The target was a histidine phosphatase family protein from the Parcubacteria group.

Target sequence: MYIHFIRHGETEYNRKHLHQGLDVPLSLKGRQQIQKTAEKLAGFQPPITKLITSDLARTVESAEIIGRALELTLEPNVLFREVQRPTFLYNKHHFGLGSIQASIPMLTHLHNPHWHYSDEENLSDLQDRVIEAVAYLKEVGKEHEHVAVVSHAFILNIFIKYMCSSPEHRVVRIPDYIATLLGAKKLHNASITTLMFNEDENPNTCDWILTAYNDHDHLA

Starting binder sequence: GDDDDDDEELERFFDMIKAIIRLILRELPGYLTAADIRALEAIASQRAEDFDFIPAIRSHDELRAEEQ

Here is the predicted structure of the unmutated complex.
């Protein structure tokens, strides 16, 4: 099976470096980006037959644009939401005092599966959700060879780290989390990242193959 | 323009993360493997403009394999 992960189109909060709540819509530029991505996806062979999306407004709106181009009904699923940050950060600047004050205790407690700063997902919560999401995608792959998933920057890089690891190394460790945090700043809105599941793969190698990462050539 | 502003924001974000990495290495080394320590040091040594996600996560897997 092939999984095509799409980061939602640009929002005004992306442009302003603000923490986004559930209801932040696409900008005009974001809609135009996703229209180009939808046209590219419509040319894929074999054709995409399943469209899954995070249930947040920006991902649902992106999936609606893609779904019209592909003639597919979108399927909302909470497993593909962005990593949950403390909700008191909504509408605040990424580099504001509150964001920095929360980041220090959160990043210095990643080792503790029982510790939370507020209402955020910790590393353990995130791994549990990723395991469940990947298991769900494997079940979808029994009936669909090509699947599109509309999601978010940080969680996409977590999926990539998890899925591209061998089964014995399929753990998101502290350095991986930090690398993912930095990598999310470089993942383009409306970009396409593609993984292929290899059923005949040797058990000592990765069963997911990264065939494209952060493809945004069509957005130029 | 926009590229200059984005580079400055990314560099400040990177500097903040580097400071937190140094705090982790100083205060919490008992919760880290030798490979984790080396991977964090490698991240902290990179400039923001040179950082690539896929090479970073592959290098960490190589360090873990060397511990075994």
């Amino acid at each position: 099976m092939y999984i095509h992960f799409i980061r939602h189109g640009e929002t005004e909060y992306n442009r302003k470096h603000l923490h986004q709540g559930l209801d932040v819509p696409l900008s005009l530029k974001g809609r135009q980006q996703i229209q180009k991505t939808a046209e590219k996806l419509a040319g894929f062979q074999p054709p995409i037959t399943k469209l899954i999306t995070s249930d947040l407004a920006r991902t649902v709106e992106s999936a609606e644009i893609i779904g019209r181009a592909l003639e597919l009904t979108l399927e909302p699923n909470v497993l593909f939401r962005e990593v949950q940050r403390p909700t008191f950060l909504y509408n605040k600047h990424h580099f504001g005092l509150g964001s920095i004050q929360a980041s220090i205790p959160m990043l210095t407690h990643l080792h503790n599966p029982h510790w939370h700063y507020s209402d955020e997902e910790n590393l353990s919560d995130l791994q549990d959700r990723v395991i469940e999401a990947v298991a769900y995608l494997k079940e979808v792959g029994k009936e669909h060879e090509h699947v599109a998933v509309v999601s978010h920057a940080f969680i996409l890089n977590i999926f990539i780290k998890y899925m591209c690891s061998s089964p014995e190394h399929r753990v998101v460790r502290i350095p991986d989390y930090i690398a993912t945090l930095l990598g999310a700043k470089k993942l383009h809105n409306a970009s396409i990242t593609t993984l292929m599941f290899n059923e005949d793969e040797n058990p000592n190698t990765c069963d997911w193959i990264l065939t494209a990462y952060n493809d945004h050539d069509h957005l130029a | 323009g926009d590229d200059d502003d984005d580079d400055e924001e990314l560099e400040r974000f990177f500097d903040m993360i580097k400071a937190i990495i140094r705090l982790i290495l100083r205060e919490l080394p008992g919760y880290l493997t030798a490979a984790d320590i080396r991977a964090l040091e490698a991240i902290a040594s990179q400039r923001a403009e040179d950082f690539d996600f896929i090479p970073a996560i592959r290098s960490h897997d190589e360090l873990r394999a060397e511990e075994q």

All structures and outcomes described here were computed, and no measurement of affinity supports them.

Under the edit A48D, the interface was predicted to become much weaker than that of the starting design, the first incumbent. Ala48, in a binder loop, had formed a backbone hydrogen bond to the target's Lys186, whereas Asp48 made no stable contact. Since aspartate has the same backbone groups, its larger, charged side chain may have disturbed the loop's fit.

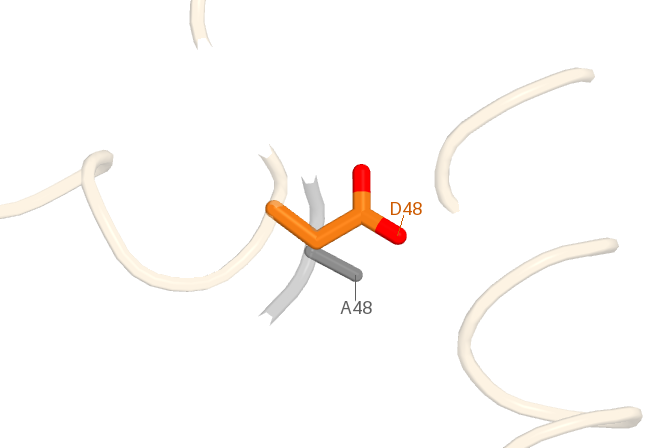
The A48D edit, with no target residue near enough to draw; close-ups show old side chains in gray, new ones in orange and target residues in blue. Throughout, dashed lines are the polar contacts of just the one model drawn; the text goes by what most predictions agree on, which may be fewer bonds.

For the F53H mutant, predicted affinity held roughly steady. Phe53, on the binder's third helix, had rested against the target's Asn157, Ile160, Ala179, Thr180, Gly183 and Tyr213. In a shifted pose, histidine gave up much of this packing but hydrogen-bonded to the target's Lys161 and the backbone of Gly183. These polar contacts may have offset the loss, but the edit was not retained.

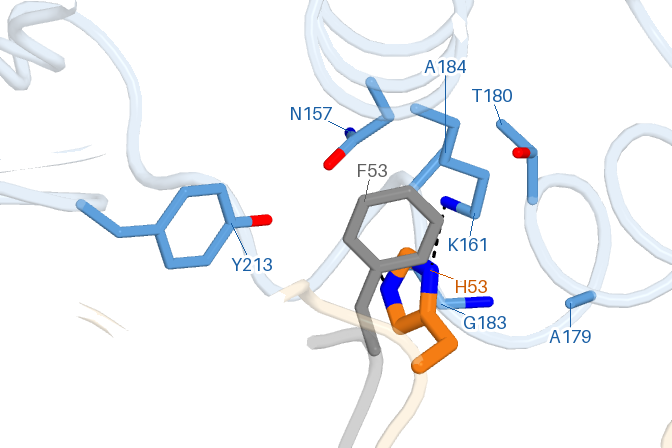
F53H beside target residues including Asn157, Lys161, Gly183 and Tyr213.

Against the target, the L28R mutant was predicted to perform far worse than the incumbent. Leu28, on the binder's first helix, had lain against the target's Thr108 and His111. Arginine found no lasting partner and the pose moved, suggesting that this patch suited a compact hydrophobic group better than a long, charged one.

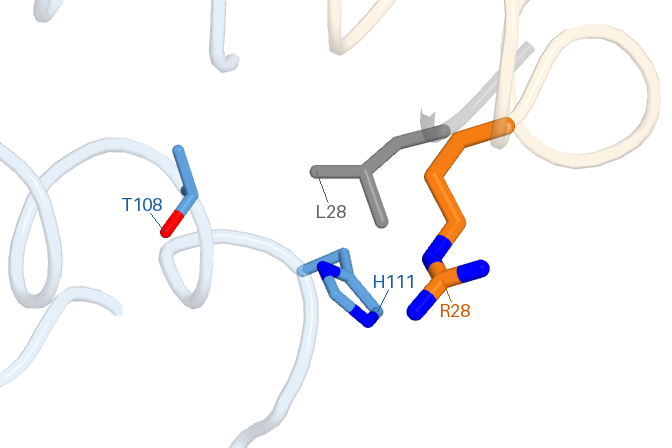
L28R with the target's Thr108 and His111.

With L40I and E49W together, the modelled interface became much weaker. Leu40, on the binder's second helix, had contacted the target's Pro175, while Glu49, in a binder loop, had only grazed the target's Lys186. The mutant could not be placed reliably on the target, and this comparison alone could not assign responsibility to either edit.

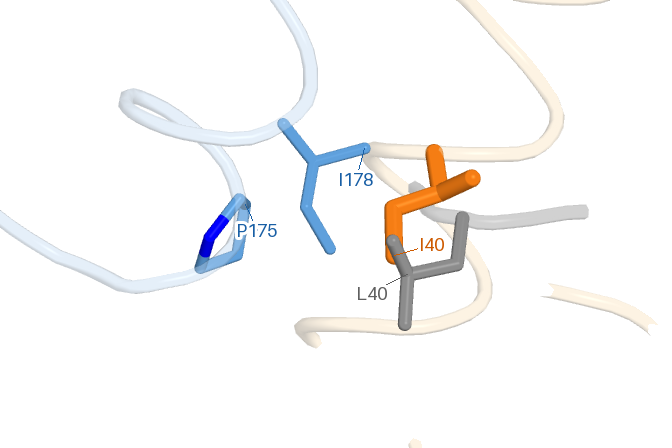
L40I from the double mutant, with the target's Pro175 and Ile178.

For L40I alone, predicted affinity declined sharply. Again no reliable pose emerged, so this edit was sufficient for the loss without E49W. Isoleucine is as hydrophobic as leucine but branches closer to the backbone, which may have spoiled the helix or its fit against the target's Pro175.

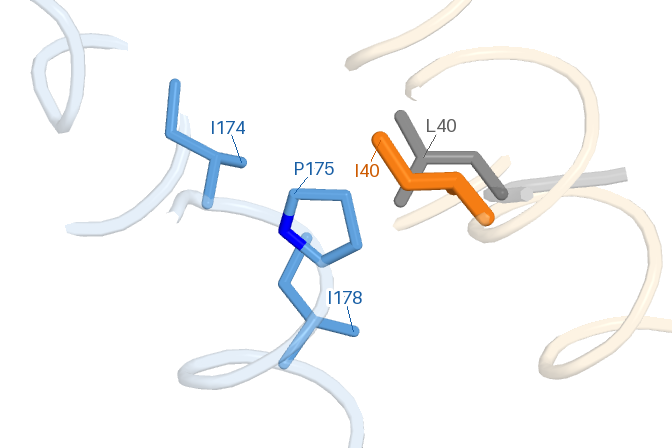
L40I with the target's Ile174, Pro175 and Ile178.

The F13L mutant was predicted to perform worse than the incumbent. On the binder's first helix, Phe13 had reached the target's Phe95, Leu181, Leu182 and Lys185. Leucine kept these contacts except that with Leu181. A broad aromatic ring plausibly covered this largely hydrophobic surface better than a smaller aliphatic group.

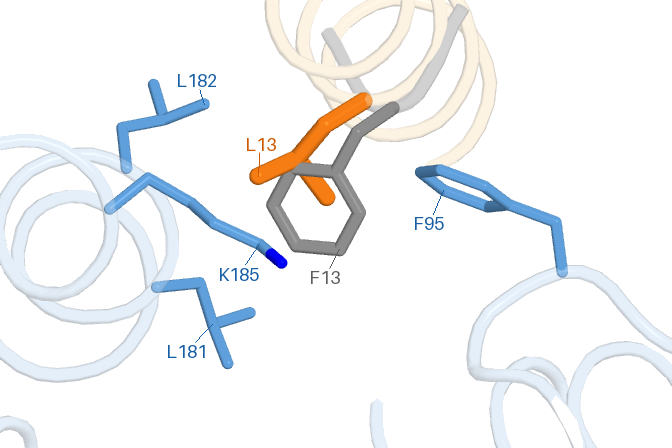
F13L among the target's Phe95, Leu181, Leu182 and Lys185.

Under T33S, the computed interface became neither clearly stronger nor weaker. Thr33, in a binder loop, had only brushed the target's Arg173, and serine had no persistent contact. The lost methyl group apparently mattered little at this peripheral site, and the incumbent stood.

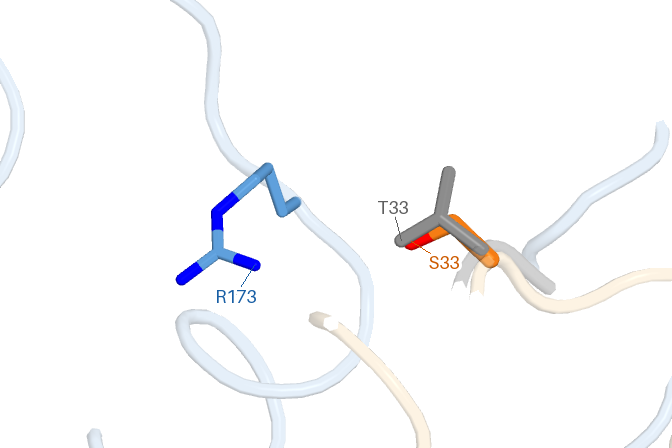
T33S near the target's Arg173.

For the mutant combining F13Y and L23Y, predicted affinity was about unchanged, and neither edit was kept. Tyr23, on the binder's first helix, met the target's Thr108 as leucine had. Binder Tyr13 retained the target's Phe95, Leu182 and Lys185 but lost Leu181, just as Leu13 had. That lost contact was therefore unlikely to explain the leucine result by itself, and the aromatic ring seemed more relevant.

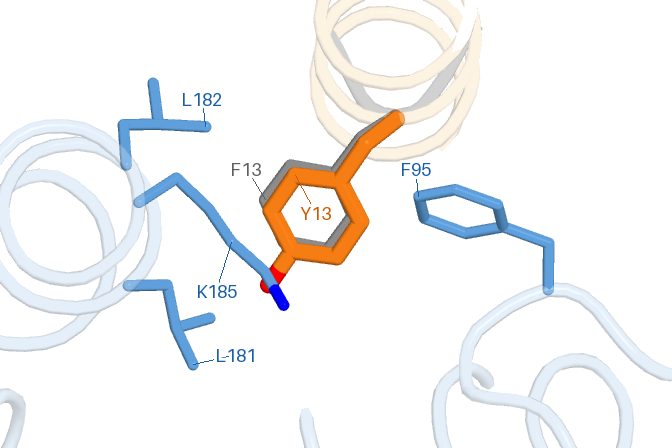
F13Y with the target's Phe95, Leu181, Leu182 and Lys185.

Carrying F13Y and M16L, the next mutant performed on par with the incumbent in the predictions. Binder Tyr13 made the same contacts as before. One helical turn away, Met16 had scarcely reached the target's Ile100, and Leu16 now packed against it. The added hydrophobic contact brought no net gain in this pairing, so the starting design remained the incumbent.

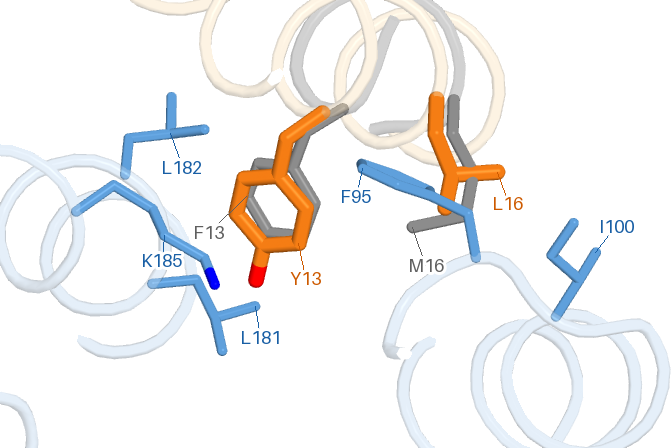
F13Y and M16L with the target's Phe95, Ile100, Leu181, Leu182 and Lys185.

Under F14V and Q68Y, the interface was predicted to become far weaker. Val14, on the binder's first helix, still touched the target's Leu182 as phenylalanine had, while the binder's terminal residue made no stable contact in either form. The pose shifted, however, and binder Phe13 lost the target's Leu182 and Lys185. The smaller valine may have supported the helix less well, although its effect was not isolated.

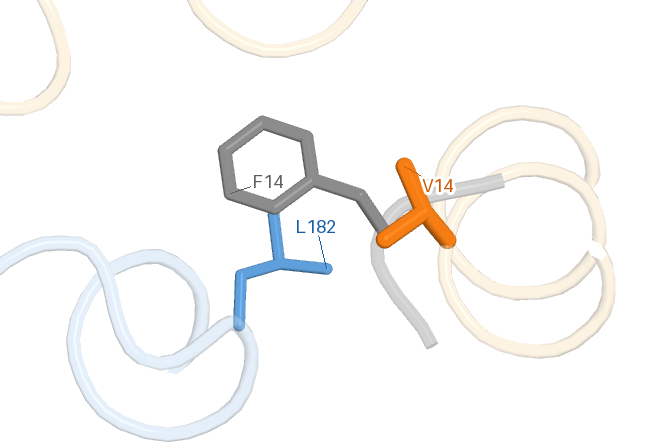
F14V beside the target's Leu182.

For the mutant with F14E and F53E, predicted affinity declined. Binder Glu14 remained against the target's Leu182, but Glu53 kept only the target's Ala179 from the broad patch that phenylalanine had covered, and the pose changed. Placing carboxylates against mostly uncharged surfaces was probably costly, though the contributions of the edits could not be separated.

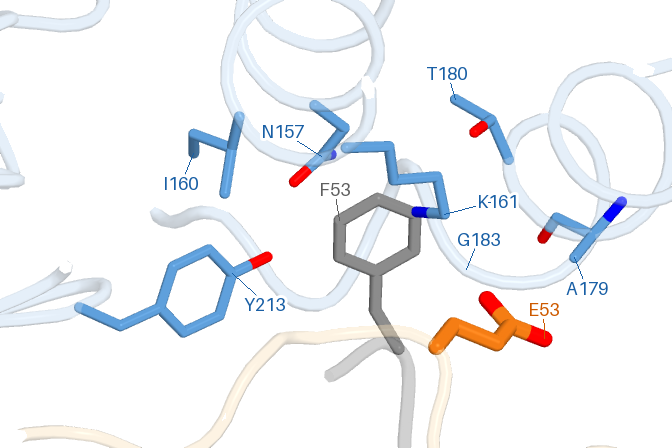
F53E with target residues including Asn157, Ile160, Ala179 and Tyr213.

Against the target, the M16F mutant was predicted to perform better than the incumbent, and it took that role. Where methionine had barely reached the target's Ile100, Phe16 packed against Ile100, Ser103 and Ile104. Binder Leu40 also gained contact with the target's Ile178. The large, rigid ring probably covered a stretch of target helix that neither methionine nor leucine had spanned.

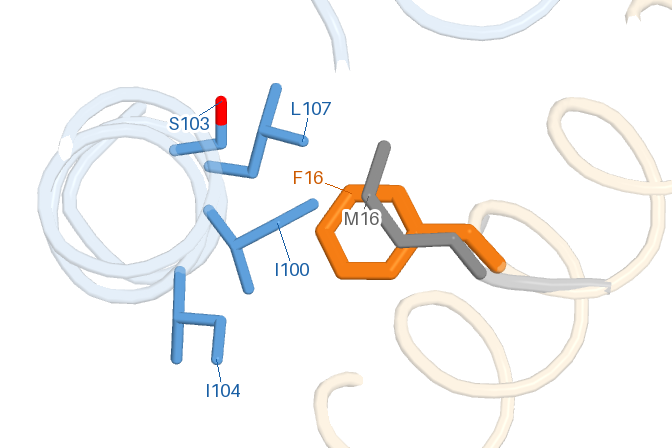
M16F with the target's Ile100, Ser103, Ile104 and Leu107.

With F13M and E49Y added to this incumbent, the predicted interface became much weaker. Binder Met13 kept the target's Phe95, Leu182 and Lys185 but not Leu181, and Tyr49 lacked even glutamate's marginal contact with the target's Lys186. The result was consistent with an aromatic preference at position 13, but these modest contact changes did not explain its size, and E49Y may have contributed.

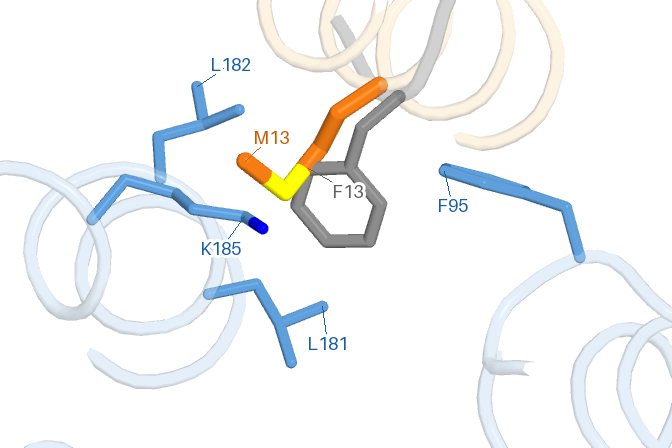
F13M with the target's Phe95, Leu181, Leu182 and Lys185.

For the mutant bearing F13S and L40P, predicted affinity fell steeply. No dependable pose was obtained. Serine removed the binder's ring from the target surface around Phe95 and Leu182. Proline, which tends to break helices, replaced a leucine that now contacted the target's Ile174, Pro175 and Ile178. Either edit could have been responsible.

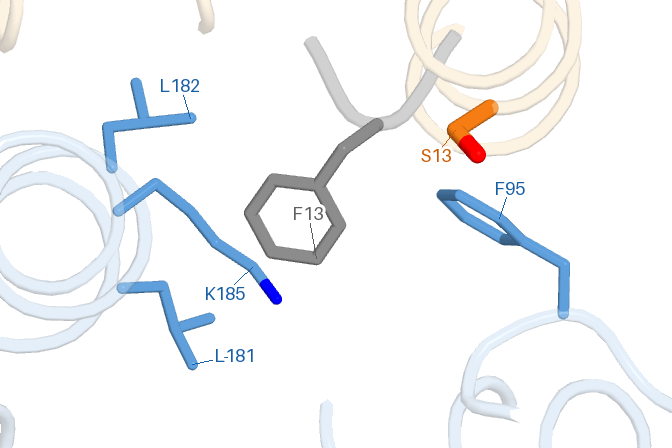
F13S, with the mutant laid onto the incumbent's pose, beside the target's Phe95, Leu181, Leu182 and Lys185.

The mutant with E9Y and H60Y was predicted to outperform the incumbent, and both edits were carried forward. On the binder's first helix, Glu9 had touched the target's His17 and Phe95. Tyrosine kept these and added packing and hydrogen bonds with His94 and Lys185. On the third helix, His60 had contacted the target's Arg173 and Pro175 and hydrogen-bonded to Asp176, whereas Tyr60 packed against all of them and hydrogen-bonded to Arg173 instead. A ring bearing a hydroxyl plausibly suited both mixed polar and nonpolar sites, but neither edit was tested alone.

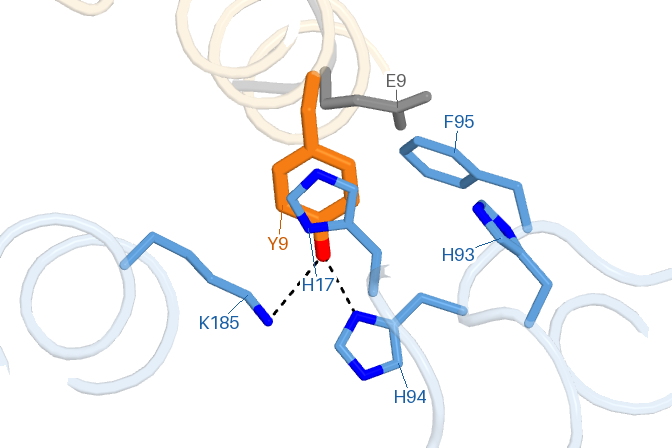
E9Y with the target's His17, His93, His94, Phe95 and Lys185.

The best design overall thus carried E9Y, M16F and H60Y. It was predicted to bind far better than the starting design, and its interface was modelled with confidence.

Final binder sequence: GDDDDDDEYLERFFDFIKAIIRLILRELPGYLTAADIRALEAIASQRAEDFDFIPAIRSYDELRAEEQ

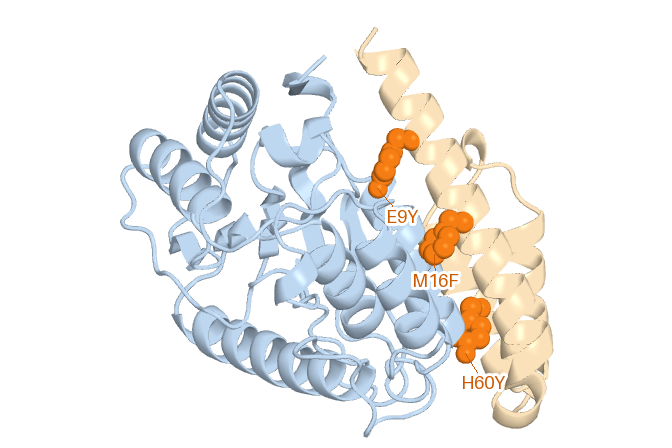
The final complex, with the target in pale blue, the binder in pale orange and side chains that differ from the start as orange spheres.

Taken together, the predictions favored an aromatic face on the binder's first helix: phenylalanine at 16 against the target's Ile100 and Ile104, phenylalanine or tyrosine at 13 against Phe95 and Leu182, and, less certainly, phenylalanine at 14. They favored tyrosines at binder positions 9 and 60 as a pair, meeting the target's His94 and Lys185 at one site and Arg173 at the other. Leucine was preferred at 28, by the target's Thr108 and His111, and at 40, by Pro175, while alanine suited the loop at 48 and a phenylalanine or histidine ring suited 53. The predictions disfavored charged replacements at 28 and 48, isoleucine at 40 and non-aromatic residues at 13, as well as, on the evidence of combined edits only, glutamate at 14 and 53, valine at 14 and proline at 40.